Interviewer: The target is a DUF2087 domain-containing protein from Chloroflexota.

Target sequence: MSVISRDEFSRRFLSLVLNQTLLPKKRTDLHLLLYSATLSLQPETSYSEKEINEQLQTWCLTFGKNMGLDYVSLRRALVDEGFLHRDSSGNQYTLDLTPFSDQFDPEIRSLDLPQLLKEAIEVKERRKQEYLNRSKGNP

Starting binder sequence: LVEKVRELERRVAGLPRPERSEQFAAGLLAIMQELHRLQRETGMSDTTYAIAALEIAHEANKARARAFAN

Computed backbone of the complex, before any changes:
């Protein structure tokens, strides 16, 4: 299994978010989506449960609204798959990307996923409009 | 409706600095929740909602990138 490049990650992320209505069952797709949810977090950094919940709710409202995904389910998946570690008190979460460092190109963390998705939606809307205008605008 | 969306985008600039991550995260979530309520109240299309949400998130990412880079 090869390292996922920045470009490959971008294409697969867009495909998942635009076409999926559920969390992916295929583990490689699941890990890609979960990795995307960590991009606003700092590696090897601890967060309160309150802050983790707020960041994941924002992710869901930004990218996951049409998946029916709630932030508790997203947080549980992140913990179950090993991205987040909950301390014994249950009050702190640490982001651990070490198990995934051989799977994902570090340059992925510099991506602006909101901008990429916005541009993809705008291209799609522009092409639709151009097609409609060509149909109407041939006087 | 466009005016209300622009107001939400401007609120990102008024958030606490990202170095105070808990306060920044809470403020950003409140903005996103208000956008979601606005969609339900006005019947805003999913495409219009998505563009607005992504613009807000992009502004937040720019704020984080500036703080993190230095």
């Amino acid at each position: 299994m090869s390292v996922i490049s920045r470009d490959e990650f971008s294409r697969r992320f867009l495909s998942l978010v635009l076409n999926q209505t559920l969390l992916p069952k295929k583990r490689t797709d699941l890990h890609l989506l979960l990795y995307s949810a960590t991009l606003s977090l700092q590696p090897e950094t601890s967060y309160s449960e309150k802050e983790i919940n707020e960041q994941l709710q924002t992710w869901c409202l930004t990218f996951g609204k049409n998946m029916g995904l709630d932030y508790v389910s997203l947080r549980r998946a992140l913990v179950d798959e090993g991205f987040l570690h909950r301390d014994s008190s249950g009050n702190q979460y640490t982001l651990d990307l070490t198990p995934f460092s051989d799977q994902f190109d570090p340059e992925i963390r510099s991506l602006d996923l909101p901008q990429l998705l916005k541009e993809a939606i705008e291209v799609k809307e522009r092409r639709k409009q151009e097609y409609l205008n060509r149909s109407k605008g041939n006087p | 409706l466009v005016e209300k969306v622009r107001e939400l985008e401007r609120r990102v600039a008024g958030l606490p600095r990202p170095e105070r991550s808990e306060q920044f995260a809470a403020g950003l979530l409140a903005i996103m929740q208000e956008l979601h309520r606005l969609q339900r109240e006005t019947g805003m299309s999913d495409t219009t909602y998505a563009i607005a949400a992504l613009e807000i998130a992009h502004e937040a990412n720019k704020a984080r990138a500036r703080a993190f880079a230095n």

Designer: All structures and binding outcomes here are predictions, with no measured affinities behind them.

Interviewer: The first trial changes binder leucine 29 to proline and leucine 54 to glycine. What happens?

Designer: Leu29 rests against target Glu54 and Gln57, and Leu54 against target Phe63, Pro114, Leu117 and Lys118. The variant comes out far behind in the prediction, with no reliable placement. Both substitutions tend to destabilize helices, which may explain it.

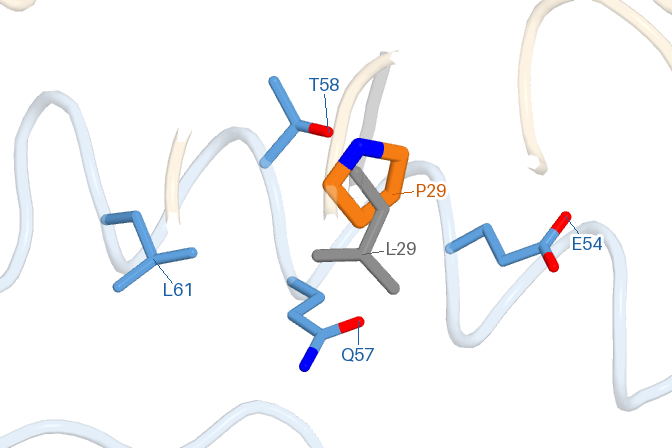
Leucine 29 to proline near target Glu54 and Gln57, with the old side chain gray, the new orange and target residues blue. The close-ups each come from a single predicted structure, whose polar contacts are dashed; the text follows the consensus of the predictions, so the two can differ.

Interviewer: What about alanine 26 to lysine, leucine 29 to glutamate and aspartate 46 to asparagine?

Designer: Ala26 makes a backbone hydrogen bond with target Glu54, beside Leu29, while Asp46 pairs with target Lys65. The modelled interaction gets much weaker, and its geometry is uncertain. Glu29 may repel target Glu54, and neutral Asn46 cannot form a salt bridge.

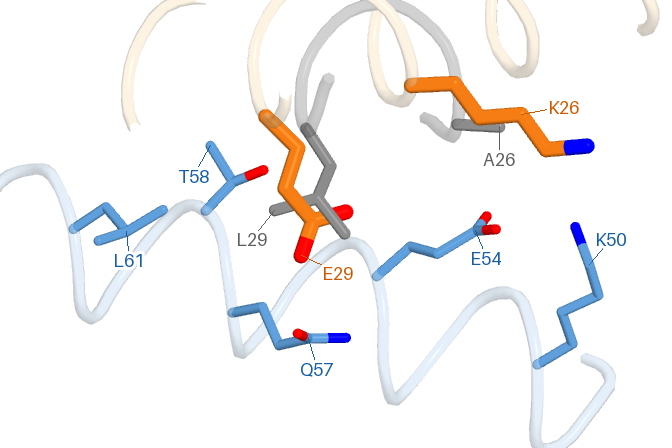
Leucine 29 to glutamate and alanine 26 to lysine, overlaid on the earlier pose near target Glu54.

Interviewer: And leucine 29 to aspartate, arginine 64 to alanine and phenylalanine 68 to serine?

Designer: Besides Leu29's contacts, Arg64 grazes target Ser40 and Gln55, and Phe68 meets target Gln42. This is predicted to diminish binding sharply, leaving no dependable pose. An acid near target Glu54 is again a suspect.

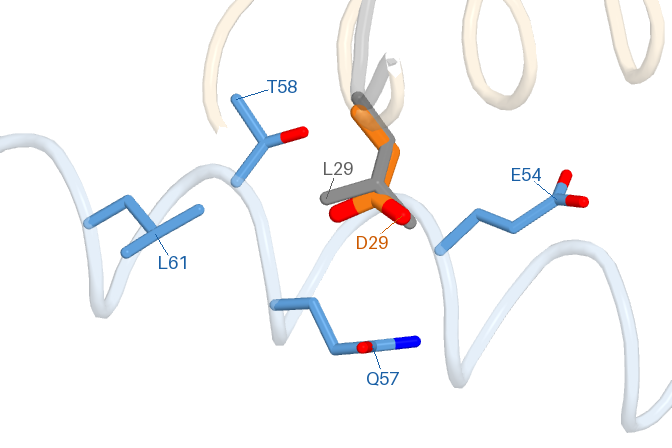
Leucine 29 to aspartate, overlaid on the earlier pose near target Glu54 and Gln57.

Interviewer: Next come glutamate 22 to arginine, methionine 32 to arginine and glutamine 33 to glutamate.

Designer: Glu22 hydrogen-bonds to target Ser48, Met32 covers target Leu61 and Thr62, and Gln33 skims target Gln57 and Leu61. The prediction puts this behind. Arg32 bonds to Thr62 and Leu61's backbone, but Arg22 loses Ser48, and binder Tyr49 loses its own bond to that backbone. Arg32 may be competing with it.

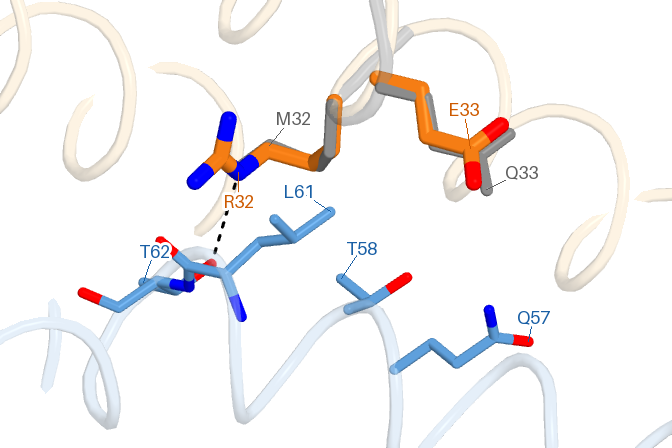
Methionine 32 to arginine and glutamine 33 to glutamate, near target Leu61 and Thr62.

Interviewer: How about glutamate 22 to isoleucine, tyrosine 49 to phenylalanine and alanine 57 to histidine?

Designer: Glu22 and Tyr49 supply those hydrogen bonds, and Ala57 touches target Pro114. Modelled binding gets much weaker. Both bonds vanish, although His57 bonds to target Thr62 and reaches Phe63. The losses, or crowding by histidine, could be responsible.

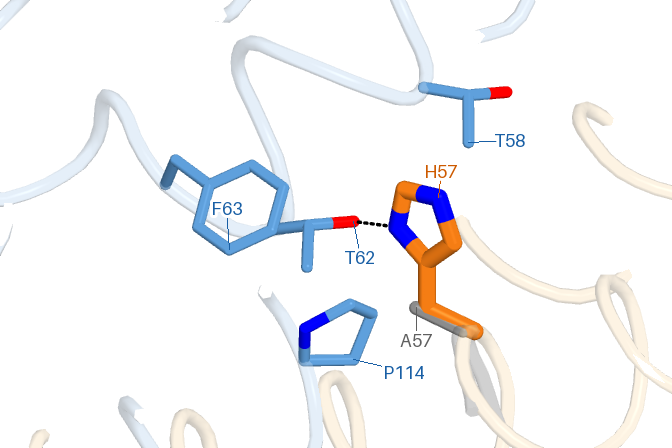
Alanine 57 to histidine, among target Thr62, Phe63 and Pro114.

Interviewer: Suppose leucine 29 goes to phenylalanine, leucine 54 to methionine and phenylalanine 68 to methionine?

Designer: The leucines occupy their original patches, and Phe68 lies against target Gln42. The prediction is about level. Phe29 adds target Leu61 and Met54 adds target Thr62, while Met68 loosens its contact. These hydrophobic exchanges seem tolerated.

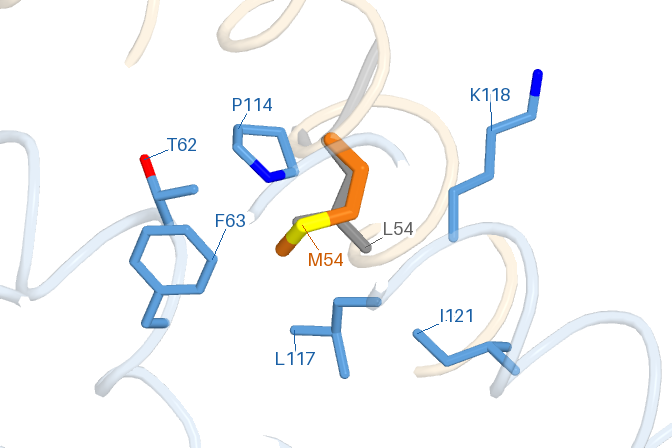
Leucine 54 to methionine, near target Thr62, Phe63 and Leu117.

Interviewer: What of methionine 32 to arginine, leucine 54 to valine and arginine 64 to leucine?

Designer: Met32 and Leu54 cover largely nonpolar surface, whereas Arg64 is peripheral. This comes out far behind in the prediction. Arg32 bonds as before, Val54 loses target Phe63 and Leu117, and Leu64 makes no lasting contact. Contacts with target Glu51, Ile121 and Glu125 also slip, suggesting a wider disturbance.

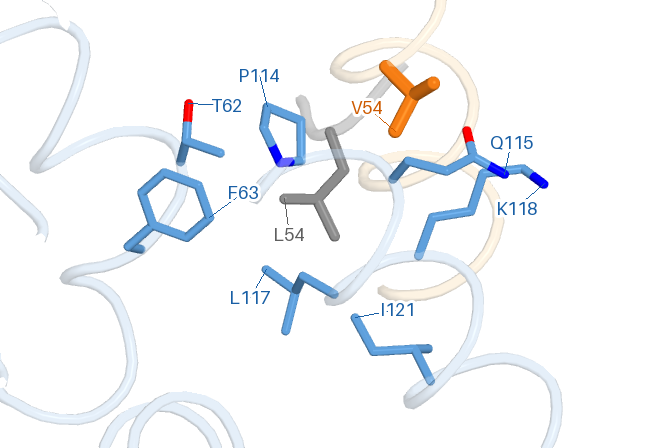
Leucine 54 to valine, near target Phe63, Pro114 and Lys118.

Interviewer: Then isoleucine 51 to leucine, with leucine 54 to alanine?

Designer: Ile51 touches target Lys118 and Ile121, adjoining Leu54's patch. Predicted binding hardly moves. Leu51 retains both partners, and Ala54 keeps only Pro114 and Lys118. Losing Phe63 and Leu117 therefore probably does not explain the valine variant's result.

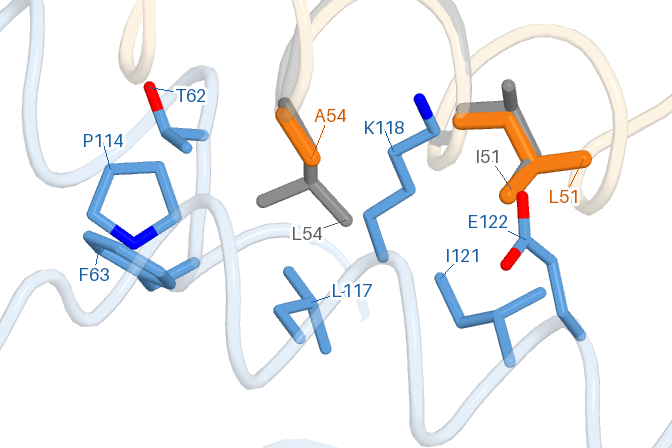
Leucine 54 to alanine and isoleucine 51 to leucine, near target Lys118 and Ile121.

Interviewer: And lysine 4 to leucine, leucine 54 to alanine and alanine 57 to glycine?

Designer: Lys4 has no regular target partner, while Leu54 and Ala57 share target Pro114. The variant comes out ahead in the prediction and becomes the baseline. Leu4 stays off the interface, Gly57 only brushes Pro114, and binder Ala53 gains target Thr62. Smaller side chains may let the helix settle closer, though no mutation is isolated.

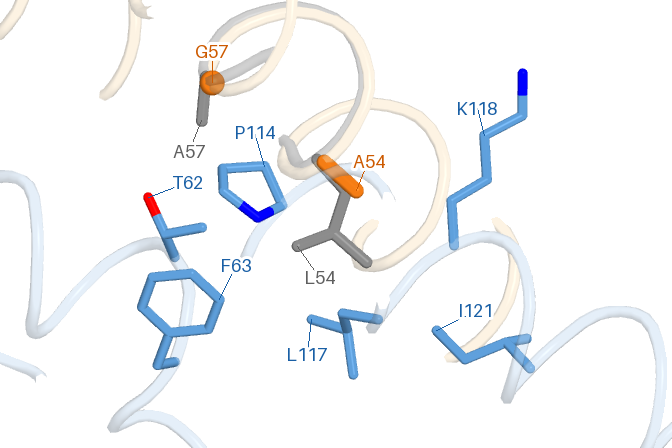
Leucine 54 to alanine and alanine 57 to glycine, near target Thr62 and Pro114.

Interviewer: From there, methionine 32 to phenylalanine, alanine 54 to glutamate and asparagine 61 to serine?

Designer: Met32 contacts target Leu61 and Thr62, Ala54 target Pro114 and Lys118, and Asn61 hydrogen-bonds to target Asp112. The modelled interaction weakens. Phe32 adds target Thr58, but Ser61 loses the bond, and Glu54 puts charge against target Phe63 and Leu117, which is probably costly.

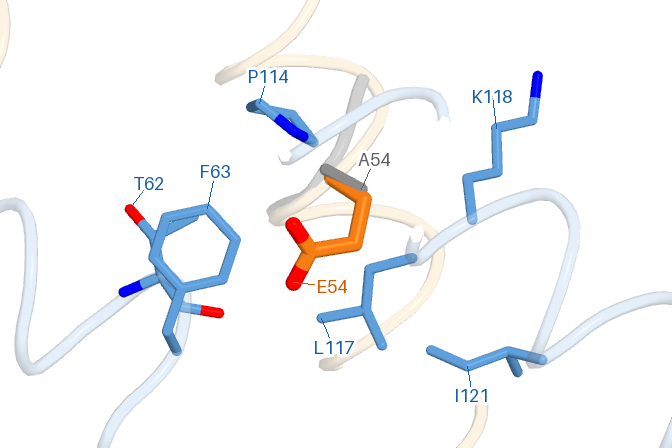
Alanine 54 to glutamate, near target Phe63, Leu117 and Lys118.

Interviewer: What about serine 21 to glycine and leucine 29 to tyrosine?

Designer: Ser21 hydrogen-bonds to target Glu51, and Leu29 still meets target Glu54 and Gln57. The prediction is essentially unchanged. Gly21 drops its bond, while Tyr29 bonds to Gln57 and reaches target Leu61, perhaps compensating.

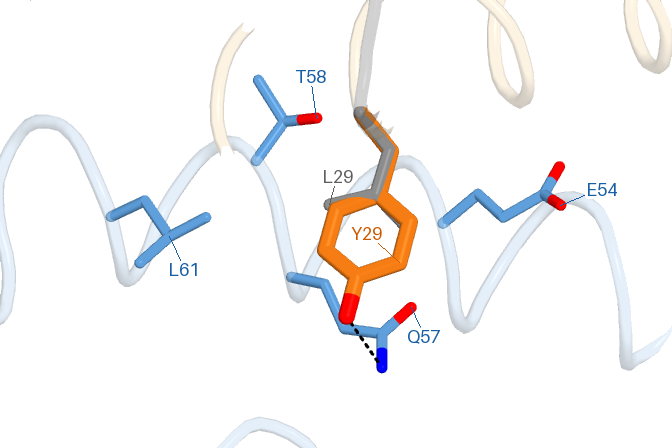
Leucine 29 to tyrosine, near target Gln57 and Leu61.

Interviewer: And glutamate 22 to lysine, with leucine 29 to alanine?

Designer: Glu22 sits near the like-charged target Glu51, and Leu29 spans target Glu54 and Gln57. Modelled binding holds steady. Lys22 forms a salt bridge with Glu51, Ala29 keeps only Glu54, and binder Ser21 and Ala26 lose hydrogen bonds. Gains and losses may cancel.

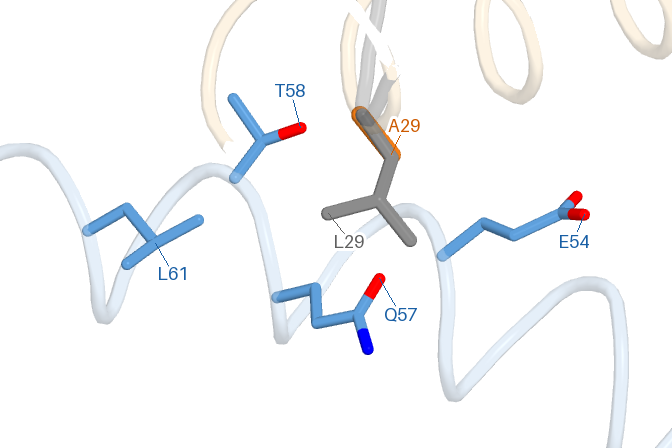
Leucine 29 to alanine, near target Glu54 and Gln57.

Interviewer: How do glutamine 39 to histidine and asparagine 61 to threonine fare?

Designer: Gln39 hydrogen-bonds to target Lys65, and Asn61 to target Asp112. The pair is predicted to boost binding and becomes the baseline. Both bonds disappear, as does binder Asp46's salt bridge, though Thr61 still touches Asp112. Binder Ala25 gains target Glu51, and Arg64 gains target Ser40. These contacts do not clearly explain the improvement.

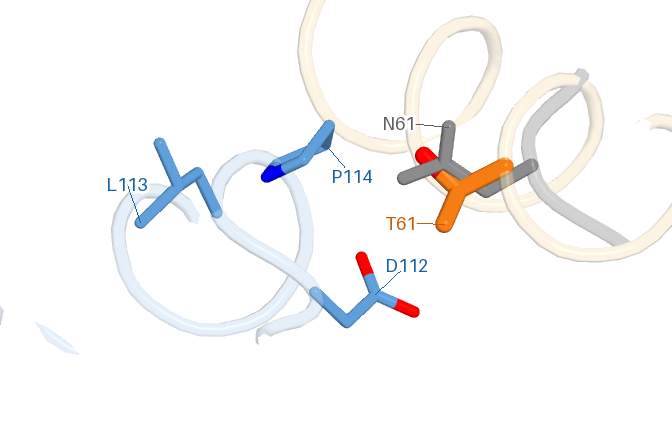
Asparagine 61 to threonine, beside target Asp112.

Interviewer: Next, serine 21 to glycine, glutamate 22 to tyrosine and glutamate 55 to arginine?

Designer: Ser21 and Glu22 bond to target Glu51 and Ser48, and Glu55 pairs with target Lys118. This falls behind in the prediction. Those links all go, although Tyr22 bonds to target Lys50. Arg55 plausibly suffers from facing another positive charge.

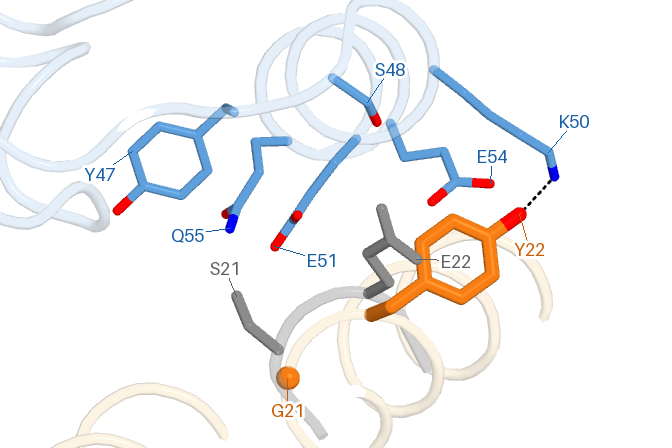
Glutamate 22 to tyrosine and serine 21 to glycine, near target Ser48, Lys50 and Glu51.

Interviewer: What about leucine 38 to glutamate and alanine 50 to glutamine?

Designer: Leu38 makes no persistent target contact, and Ala50 just reaches target Ile121. The prediction is a tie. Glu38 stays uninvolved, Gln50 leans on Ile121, and Asp46 regains its salt bridge with target Lys65, apparently without net benefit.

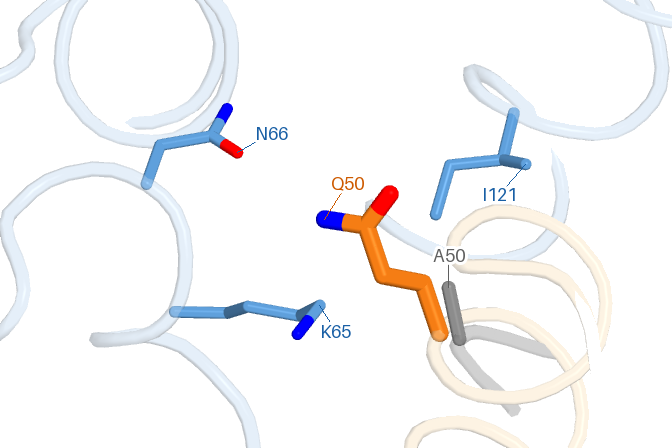
Alanine 50 to glutamine, near target Lys65 and Ile121.

Interviewer: And histidine 36 to aspartate, with threonine 61 to asparagine?

Designer: His36 touches target Leu61, and Thr61 target Asp112. Predicted binding stays similar. Asp36 adds a salt bridge with target Lys65 and Asn61 restores its hydrogen bond, but the contacts gained by Ala25 and Arg64 disappear, possibly offsetting them.

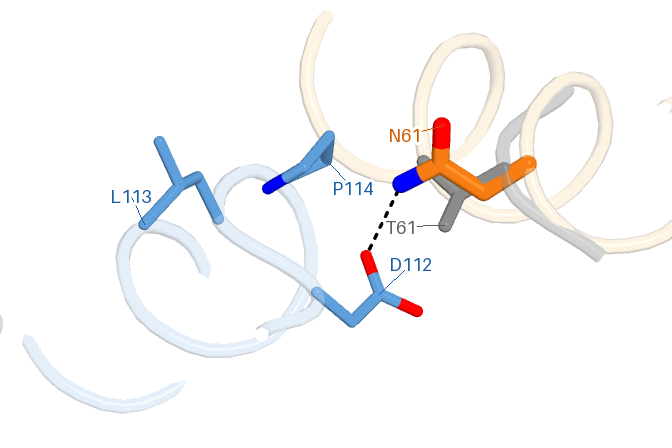
Threonine 61 to asparagine, beside target Asp112.

Interviewer: Suppose alanine 54 goes to arginine and histidine 58 to isoleucine?

Designer: Ala54 touches target Lys118, while His58 bonds to target Asp112 and rests against Gln115. The modelled interaction gets far weaker, without a trustworthy arrangement. Arginine may crowd or repel Lys118, and isoleucine cannot replace histidine's hydrogen bond.

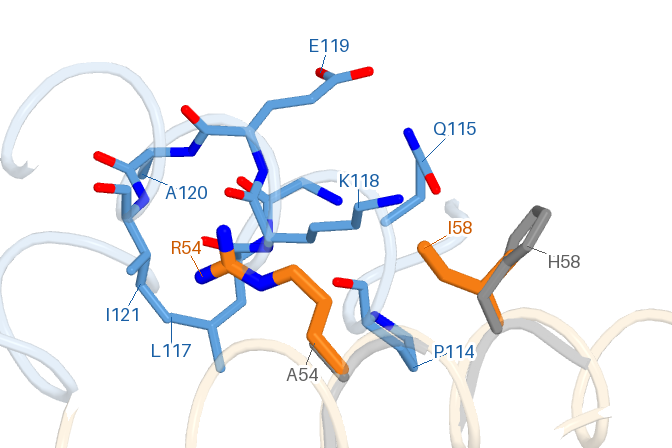
Alanine 54 to arginine and histidine 58 to isoleucine, overlaid on the earlier pose near target Gln115 and Lys118.

Interviewer: What of alanine 50 to valine, glycine 57 to alanine and phenylalanine 68 to valine?

Designer: Ala50 and Gly57 lightly contact target Ile121 and Pro114, and Phe68 meets target Gln42. The prediction shows little difference. Val50 engages target Leu117 and Ile121, Ala57 firms up against Pro114, and Val68 withdraws somewhat. Glycine at 57 seems dispensable.

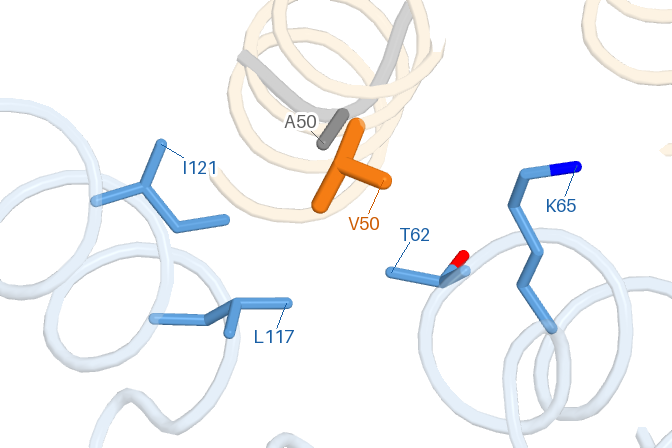
Alanine 50 to valine, near target Leu117 and Ile121.

Interviewer: Which design is best overall?

Designer: The baseline carrying Leu4, His39, Ala54, Gly57 and Thr61, which comes out ahead of the start with a confidently predicted interface.

Final sequence: LVELVRELERRVAGLPRPERSEQFAAGLLAIMQELHRLHRETGMSDTTYAIAAAEIGHEATKARARAFAN

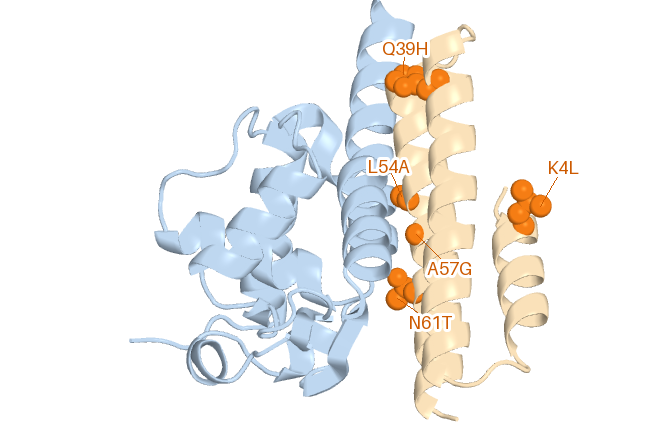
The final complex, with the target pale blue, the binder pale orange and changed side chains as orange spheres.

Interviewer: What does this target want from a binder?

Designer: The predictions favor two contacting helices. On one, binder Leu28 and Met32 offer nonpolar surface to target Thr58, Leu61 and Thr62, while position 29 accepts alanine, leucine or an aromatic. On the other, they favor keeping Tyr49's hydroxyl for target Leu61's backbone, an aliphatic residue at 51, Glu55 for target Lys118, and His58 for target Asp112. Alanine suffices at 54, and 57 appears best kept small.

They disfavor proline or acids at 29, arginine at 32, and glycine, valine or charge at 54. Each of those was tried alongside other mutations, so individual blame remains an inference.